The target is the nucleoid-associated protein HG443_002630 from Candidatus Saccharibacteria, or possibly one domain of it. Its binding site is mostly helical, with a short stretch of loop.

Target sequence: MAGFKDQMAMMQKLRKAQKELANELVEVEAGDGAVVIQFSGELKVVDVKIDPELIDLDNKAQLEGWIKSAIRDGLKAAQEVATEKMKPLMGGLGGMMGM

Starting nanobody (VHH): QWQLVESGGGLVQAGGSLRLSCTASGRISSMYAMGWYRQTAGNEREWVAYIYGDGDTLYADSVKGRFTISRDNAKNTVYLQMNSLKPEDTAVYYCAALDLVKILLEHDPGYTSWGQGTPVTVSS

Here is the predicted structure of the unmutated complex.
């Protein structure tokens, strides 16, 4: 049955793509490098670095704003990486999707 | 979770045209692909066209040059303009919203929302 073999091959392509995505890093920054966050393409936070020379602890709101911006931008960028990874696989998904 | 409402199916003679519409209950985002699939009795569902959040499109070879997918983000609506219709295009057409990130991360195409289907019959 050609449909079953095609479904198995597509599942393996999805697994391979997910494994590649786990190793892709997306780095974003805010405050001219004051806050740097790395995400994986799996939308996981891999690292957070804050440069103490670039922050003002008496201005907590500024630091909180930079962290918020870096998280928002990083999630968006990681989601875009995952989306691009899916584009070449889209043609094969029809046989795997049930009603 | 999306709710999708399809319209525009019907009976048309070969060589004719139809435009299918699919309105989503939520905002279409760059994270999703929207698309059309079709299915004949006894066969697996066949993809027809996708439109991605960035506006890129992809078509099955059997419809390329004849069908055009487009969207109106203000209306949360995706269209499939079907021209030069052939009897082989007879099928139930389904709108789909694909959560590409979850499909990839979970290895599960079930992260897809489907419309109810709209039948298209092309008579010779």

Numbering runs sequentially along each chain, not by an antibody scheme. All structures and binding effects here are computed, and none has been tested experimentally.

## Round 1: Pro109

Problem: Pro109, in the binder's CDR3 loop, touches target Met96 and Met97. How does mutating proline 109 to phenylalanine affect binding strength?

Solution: Predicted binding strength increases, and the mutation is kept. Phe109 contacts target Leu14, Leu93 and Met97, so its ring probably fills a hydrophobic patch that proline cannot span.

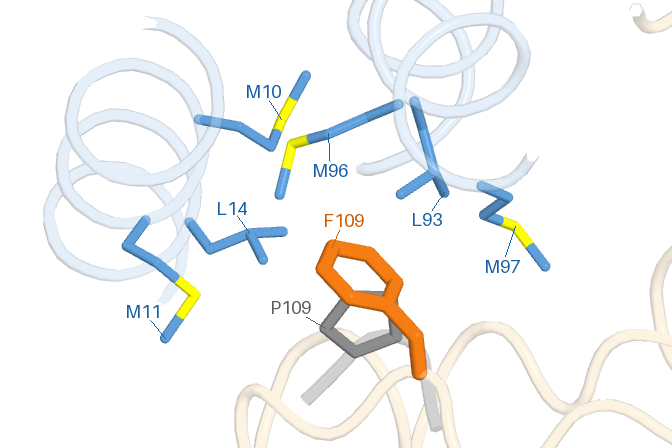
Proline 109 (gray) to phenylalanine (orange), with target residues including Leu14, Leu93 and Met97 in blue. These views use one predicted model apiece and draw its polar contacts as dashes; the text follows the consensus of the predictions, so the two can differ.

## Round 2: Val101

Problem: Val101 in CDR3 rests against target Ala82. Does valine 101 to threonine weaken the best design so far?

Solution: Yes, predicted binding is much weaker, so valine stays. No reliable bound structure emerges to explain this, though a hydroxyl may be poorly suited to this nonpolar contact.

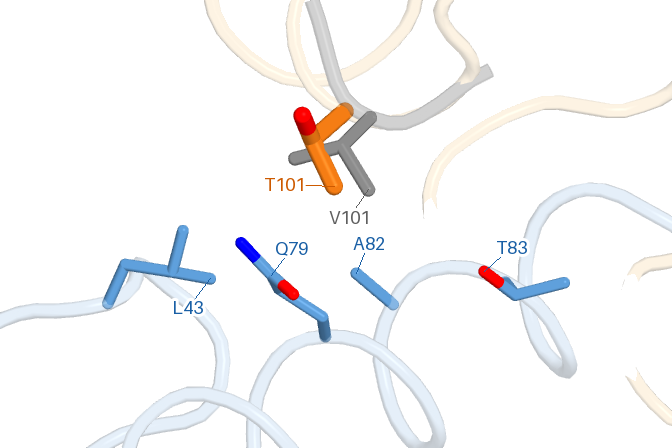
Valine 101 to threonine, with target Leu43, Gln79 and Ala82.

## Round 3: Tyr50

Problem: Tyr50 in CDR2 lies against target Met90. Would tyrosine 50 to phenylalanine give a better binder?

Solution: No, a worse one is predicted. Phe50 touches target Met90 and Gly94. The missing hydroxyl may matter, since it hydrogen-bonds to the Met90 backbone in the starting model, although not in the best design so far.

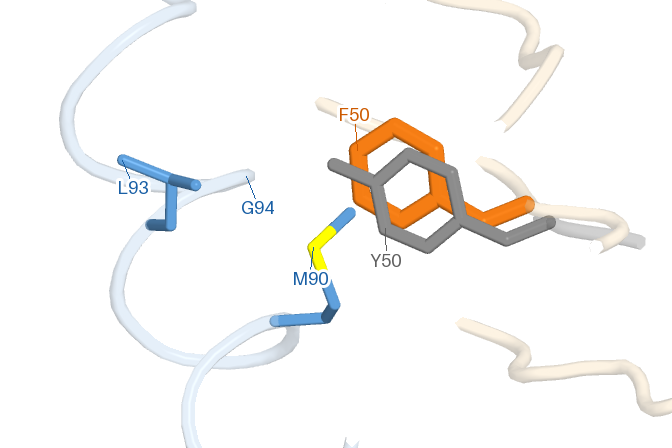
Tyrosine 50 to phenylalanine, with target Met90 and Gly94.

## Round 4: Val101

Problem: Binder Val101 contacts target Ala82. What does valine 101 to leucine do to binding strength?

Solution: Computed binding strength decreases. Leu101 only grazes target Leu43, Gln79 and Ala82. Together with threonine, this suggests that the position needs both valine's compact shape and its nonpolar character.

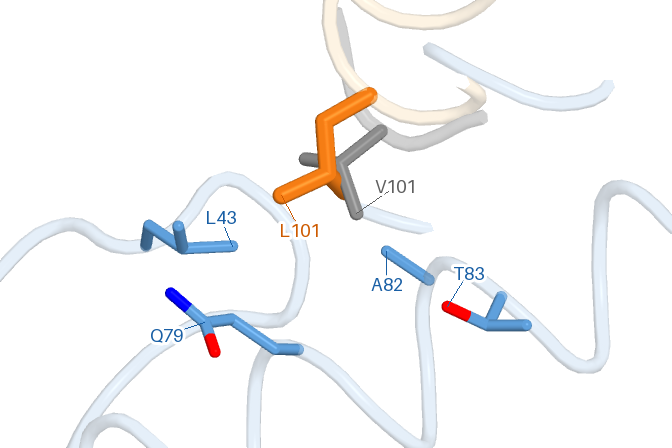
Valine 101 to leucine, with target Leu43, Gln79 and Ala82.

## Round 5: Tyr111

Problem: Tyr111 in CDR3 has no consistent target contact. Does tyrosine 111 to phenylalanine make a weaker binder?

Solution: Yes, weaker binding is predicted. Phe111 also lacks a lasting contact, so direct interactions do not explain the result.

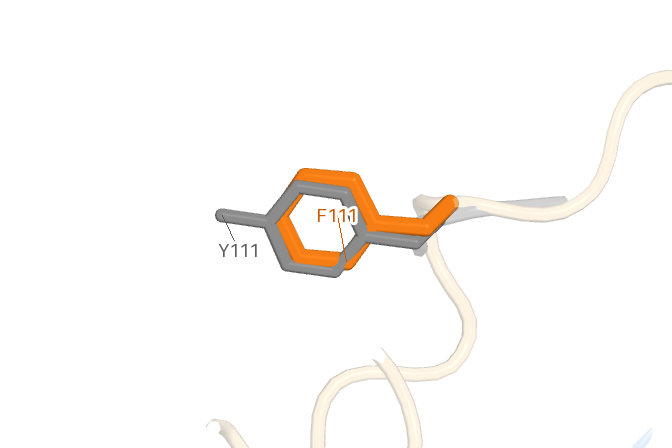
Tyrosine 111 to phenylalanine, with no target residue close enough to show.

## Round 6: His107

Problem: His107 in CDR3 touches target Met11, Leu14 and Arg15 and hydrogen-bonds to Gln18. Would histidine 107 to leucine improve the binder?

Solution: Yes, a better binder is predicted, and it becomes the best design so far. Leu107 lies against target Leu14, Arg15 and Gln18, while the backbone of binder Leu104 now hydrogen-bonds to Gln18. Leucine probably suits the nonpolar parts of these side chains.

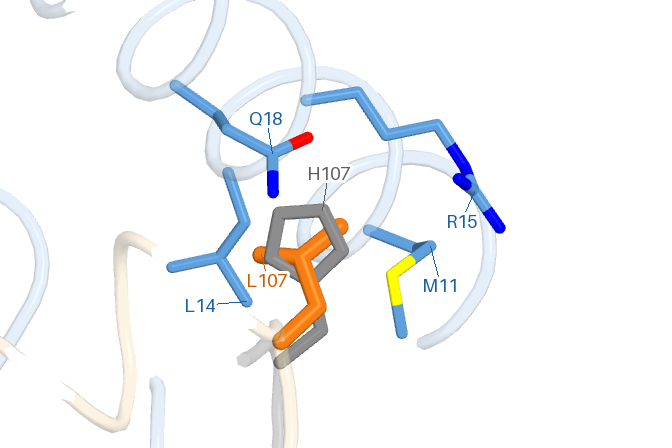
Histidine 107 to leucine, with target Leu14, Arg15 and Gln18.

## Round 7: Leu100

Problem: Leu100 in CDR3 sits against target Thr83, Met86 and Met90. What is the impact of leucine 100 to glutamate?

Solution: Predicted binding strength falls sharply. Glu100 still touches target Thr83 and Met86 but loses Met90. Burying a charge on this largely hydrophobic surface is probably costly.

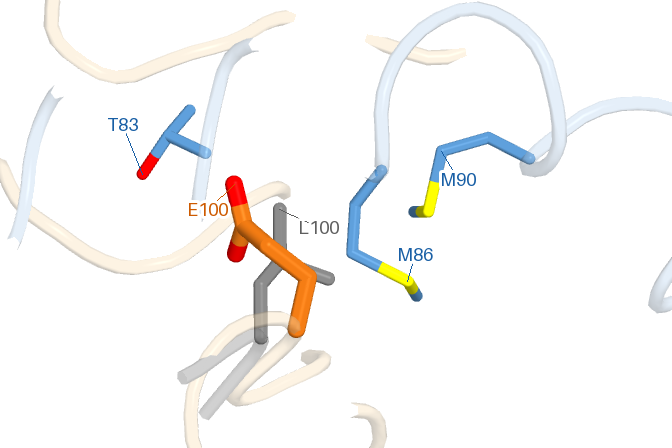
Leucine 100 to glutamate, with target Thr83, Met86 and Met90.

## Round 8: Leu107

Problem: Binder Leu107 contacts target Leu14, Arg15 and Gln18. Does leucine 107 to asparagine weaken binding?

Solution: Yes, modelled binding is far weaker. Asn107 hydrogen-bonds to target Gln18 but gives up leucine's packing, which the polar bond apparently cannot replace.

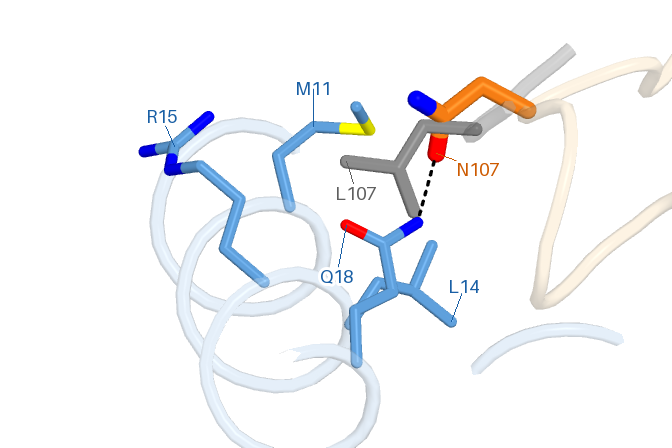
Leucine 107 to asparagine, with target Leu14, Arg15 and Gln18.

## Round 9: Asp56

Problem: Asp56 in CDR2 forms a salt bridge with target Lys87, near the negatively charged Glu84. Would aspartate 56 to tryptophan give a better binder?

Solution: No, an equivalent one is predicted, so aspartate stays. Trp56 rests on target Lys87 and Met90. Added packing and reduced repulsion may offset the lost salt bridge.

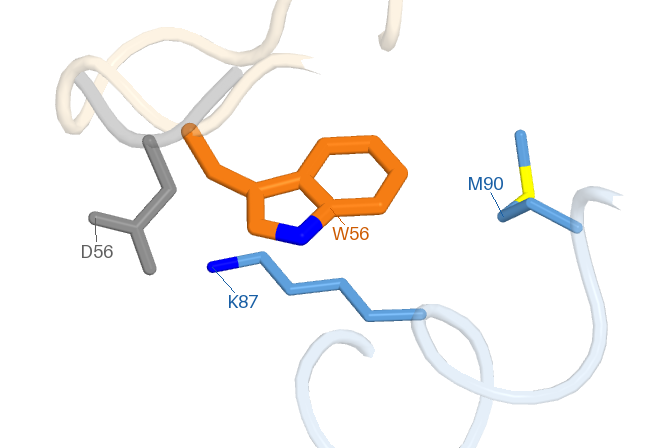
Aspartate 56 to tryptophan, with target Lys87 and Met90.

## Round 10: Tyr32

Problem: Tyr32 in CDR1 makes no stable target contact. How does tyrosine 32 to phenylalanine affect binding?

Solution: Computed binding strength drops greatly, even though Phe32 reaches target Thr83, Met86 and Met90. Binder Leu100 loses its contact with Met90, suggesting that the ring disturbs existing packing.

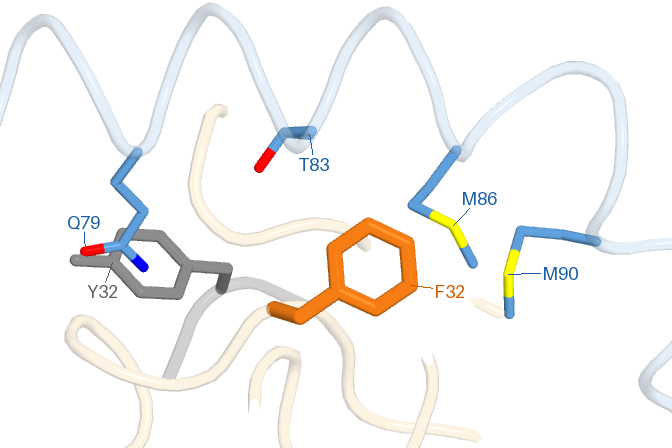
Tyrosine 32 to phenylalanine, with target Thr83, Met86 and Met90.

## Round 11: Tyr50

Problem: Binder Tyr50 now both touches target Met90 and hydrogen-bonds to its backbone. Does tyrosine 50 to tryptophan make the binder weaker?

Solution: No, predicted binding is about equal, and tyrosine stays. Trp50 preserves both interactions and adds target Gly94. Given the phenylalanine result, an aromatic hydrogen-bond donor seems to be what matters.

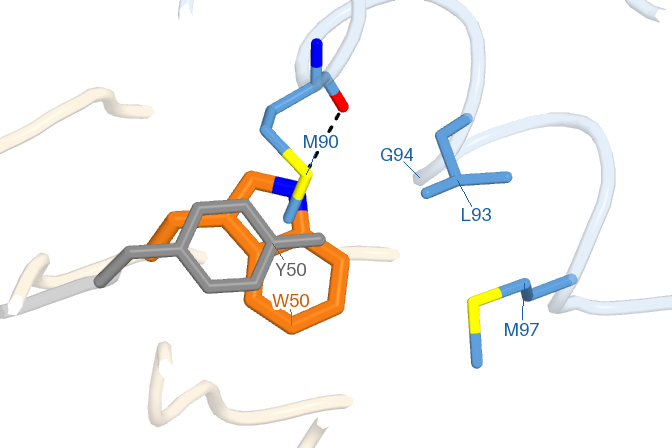
Tyrosine 50 to tryptophan, with target Met90 and Gly94.

## Round 12: Leu107

Problem: Binder Leu107 lies against target Leu14, Arg15 and Gln18. Would leucine 107 to glycine improve on the best design so far?

Solution: No, a far worse binder is predicted. Gly107 merely brushes target Met11, Leu14 and Gln18. As with asparagine, lost hydrophobic packing is the likely cause, and glycine may also loosen the loop.

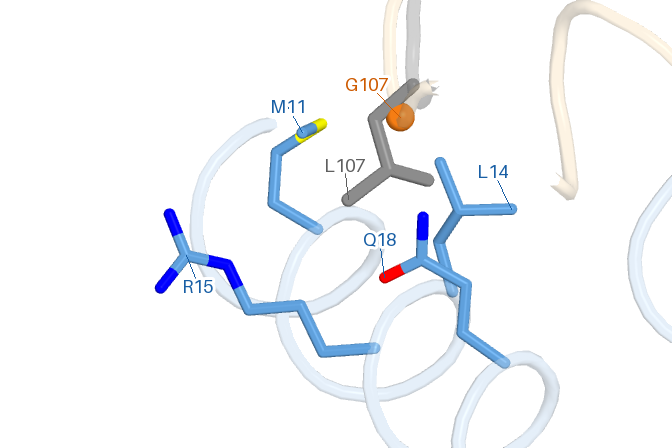
Leucine 107 to glycine, with target Met11, Leu14 and Gln18.

## Round 13: Asp54

Problem: Asp54 in CDR2 also forms a salt bridge with target Lys87, near Glu84. What does aspartate 54 to tryptophan do to binding?

Solution: Predicted binding strength decreases. Trp54 touches target Thr83, which is probably too little to repay the lost salt bridge.

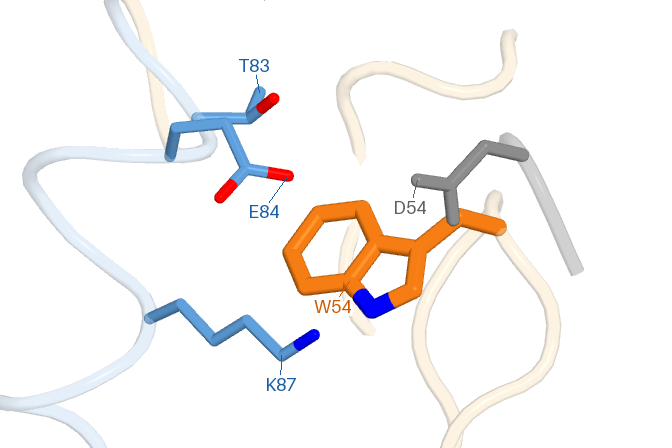
Aspartate 54 to tryptophan, with target Thr83, Glu84 and Lys87.

## Round 14: Met31

Problem: Met31 in CDR1 has no persistent target contact in the best design so far. Does methionine 31 to asparagine weaken binding?

Solution: No, predicted binding is in fact stronger, and the mutation is kept. Asn31 rests against target Gln79, where a shorter, polar side chain may settle more readily than flexible methionine.

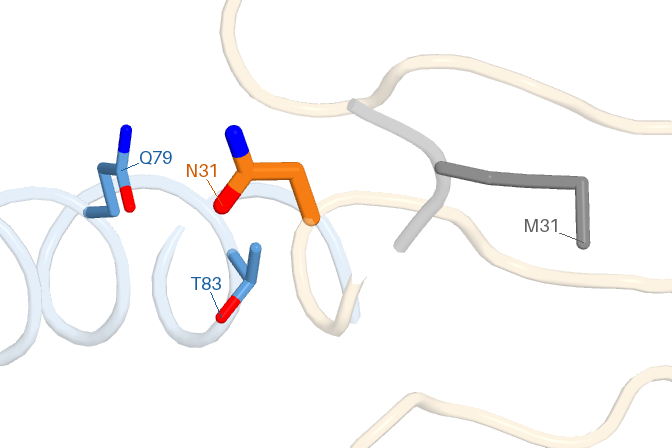
Methionine 31 to asparagine, with the old binder overlaid on the new pose beside target Gln79 and Thr83.

## Round 15: Ile103

Problem: Ile103 in CDR3 only skims target Met86. Would isoleucine 103 to leucine give a better binder?

Solution: No, an equivalent one is expected, so isoleucine stays. Leu103 makes fuller contact with target Met86, but these similar hydrophobic side chains appear interchangeable here.

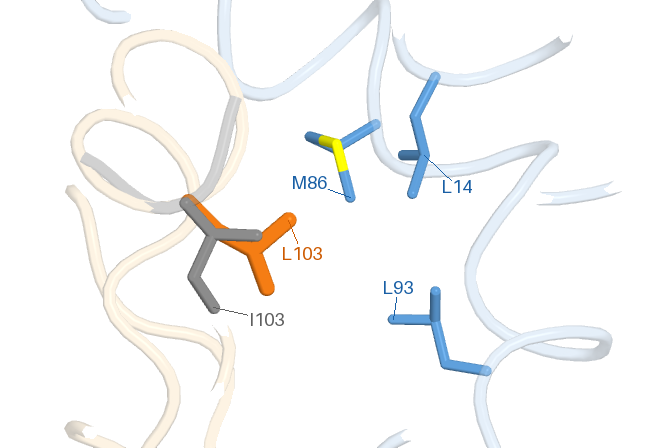
Isoleucine 103 to leucine, with target Leu14, Met86 and Leu93.

## Round 16: Leu100

Problem: Binder Leu100 contacts target Thr83, Met86 and Met90. How does leucine 100 to tryptophan affect binding?

Solution: Predicted binding strength decreases greatly. Trp100 touches the same residues, but binder Trp47 and Tyr50 lose their hydrogen bonds to the target backbone. The bulky ring probably shifts the surrounding interface.

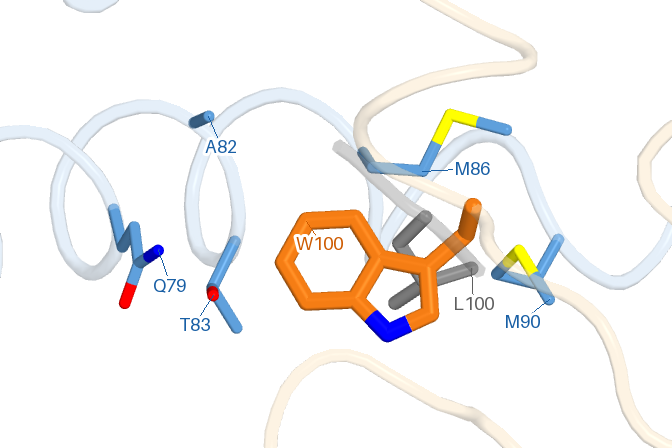
Leucine 100 to tryptophan, with target Thr83, Met86 and Met90.

## The best design and what the target favors

The overall best design combines proline 109 to phenylalanine, histidine 107 to leucine and methionine 31 to asparagine. It is predicted to bind far better than the start, and its interface is modelled with confidence.

Final sequence: QWQLVESGGGLVQAGGSLRLSCTASGRISSNYAMGWYRQTAGNEREWVAYIYGDGDTLYADSVKGRFTISRDNAKNTVYLQMNSLKPEDTAVYYCAALDLVKILLELDFGYTSWGQGTPVTVSS

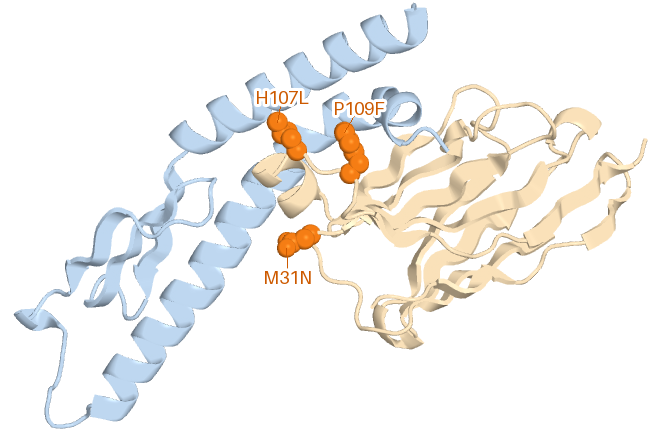
The final complex, with the target pale blue, the binder pale orange and the mutated side chains as orange spheres.

The predictions favor a hydrophobic CDR3 fitted closely to the target's helices. Binder Phe109 covers target Leu14, Leu93, Met96 and Met97, while binder Leu107 meets target Leu14, Arg15 and Gln18. Position 100 favors medium-sized leucine against target Met86 and Met90, and position 101 favors compact valine. Binder Leu104, Leu105 and several framework aromatics also form contacts, though no round varies them.

Elsewhere on the binder, the predictions favor asparagine at 31, an aromatic hydrogen-bond donor at 50, and aspartate at 54 to pair with target Lys87. Position 56 tolerates tryptophan, and 103 tolerates leucine. They disfavor charge or bulk at 100, a polar or longer side chain at 101, asparagine or glycine at 107, and removing the hydroxyl from binder Tyr32, Tyr50 or Tyr111.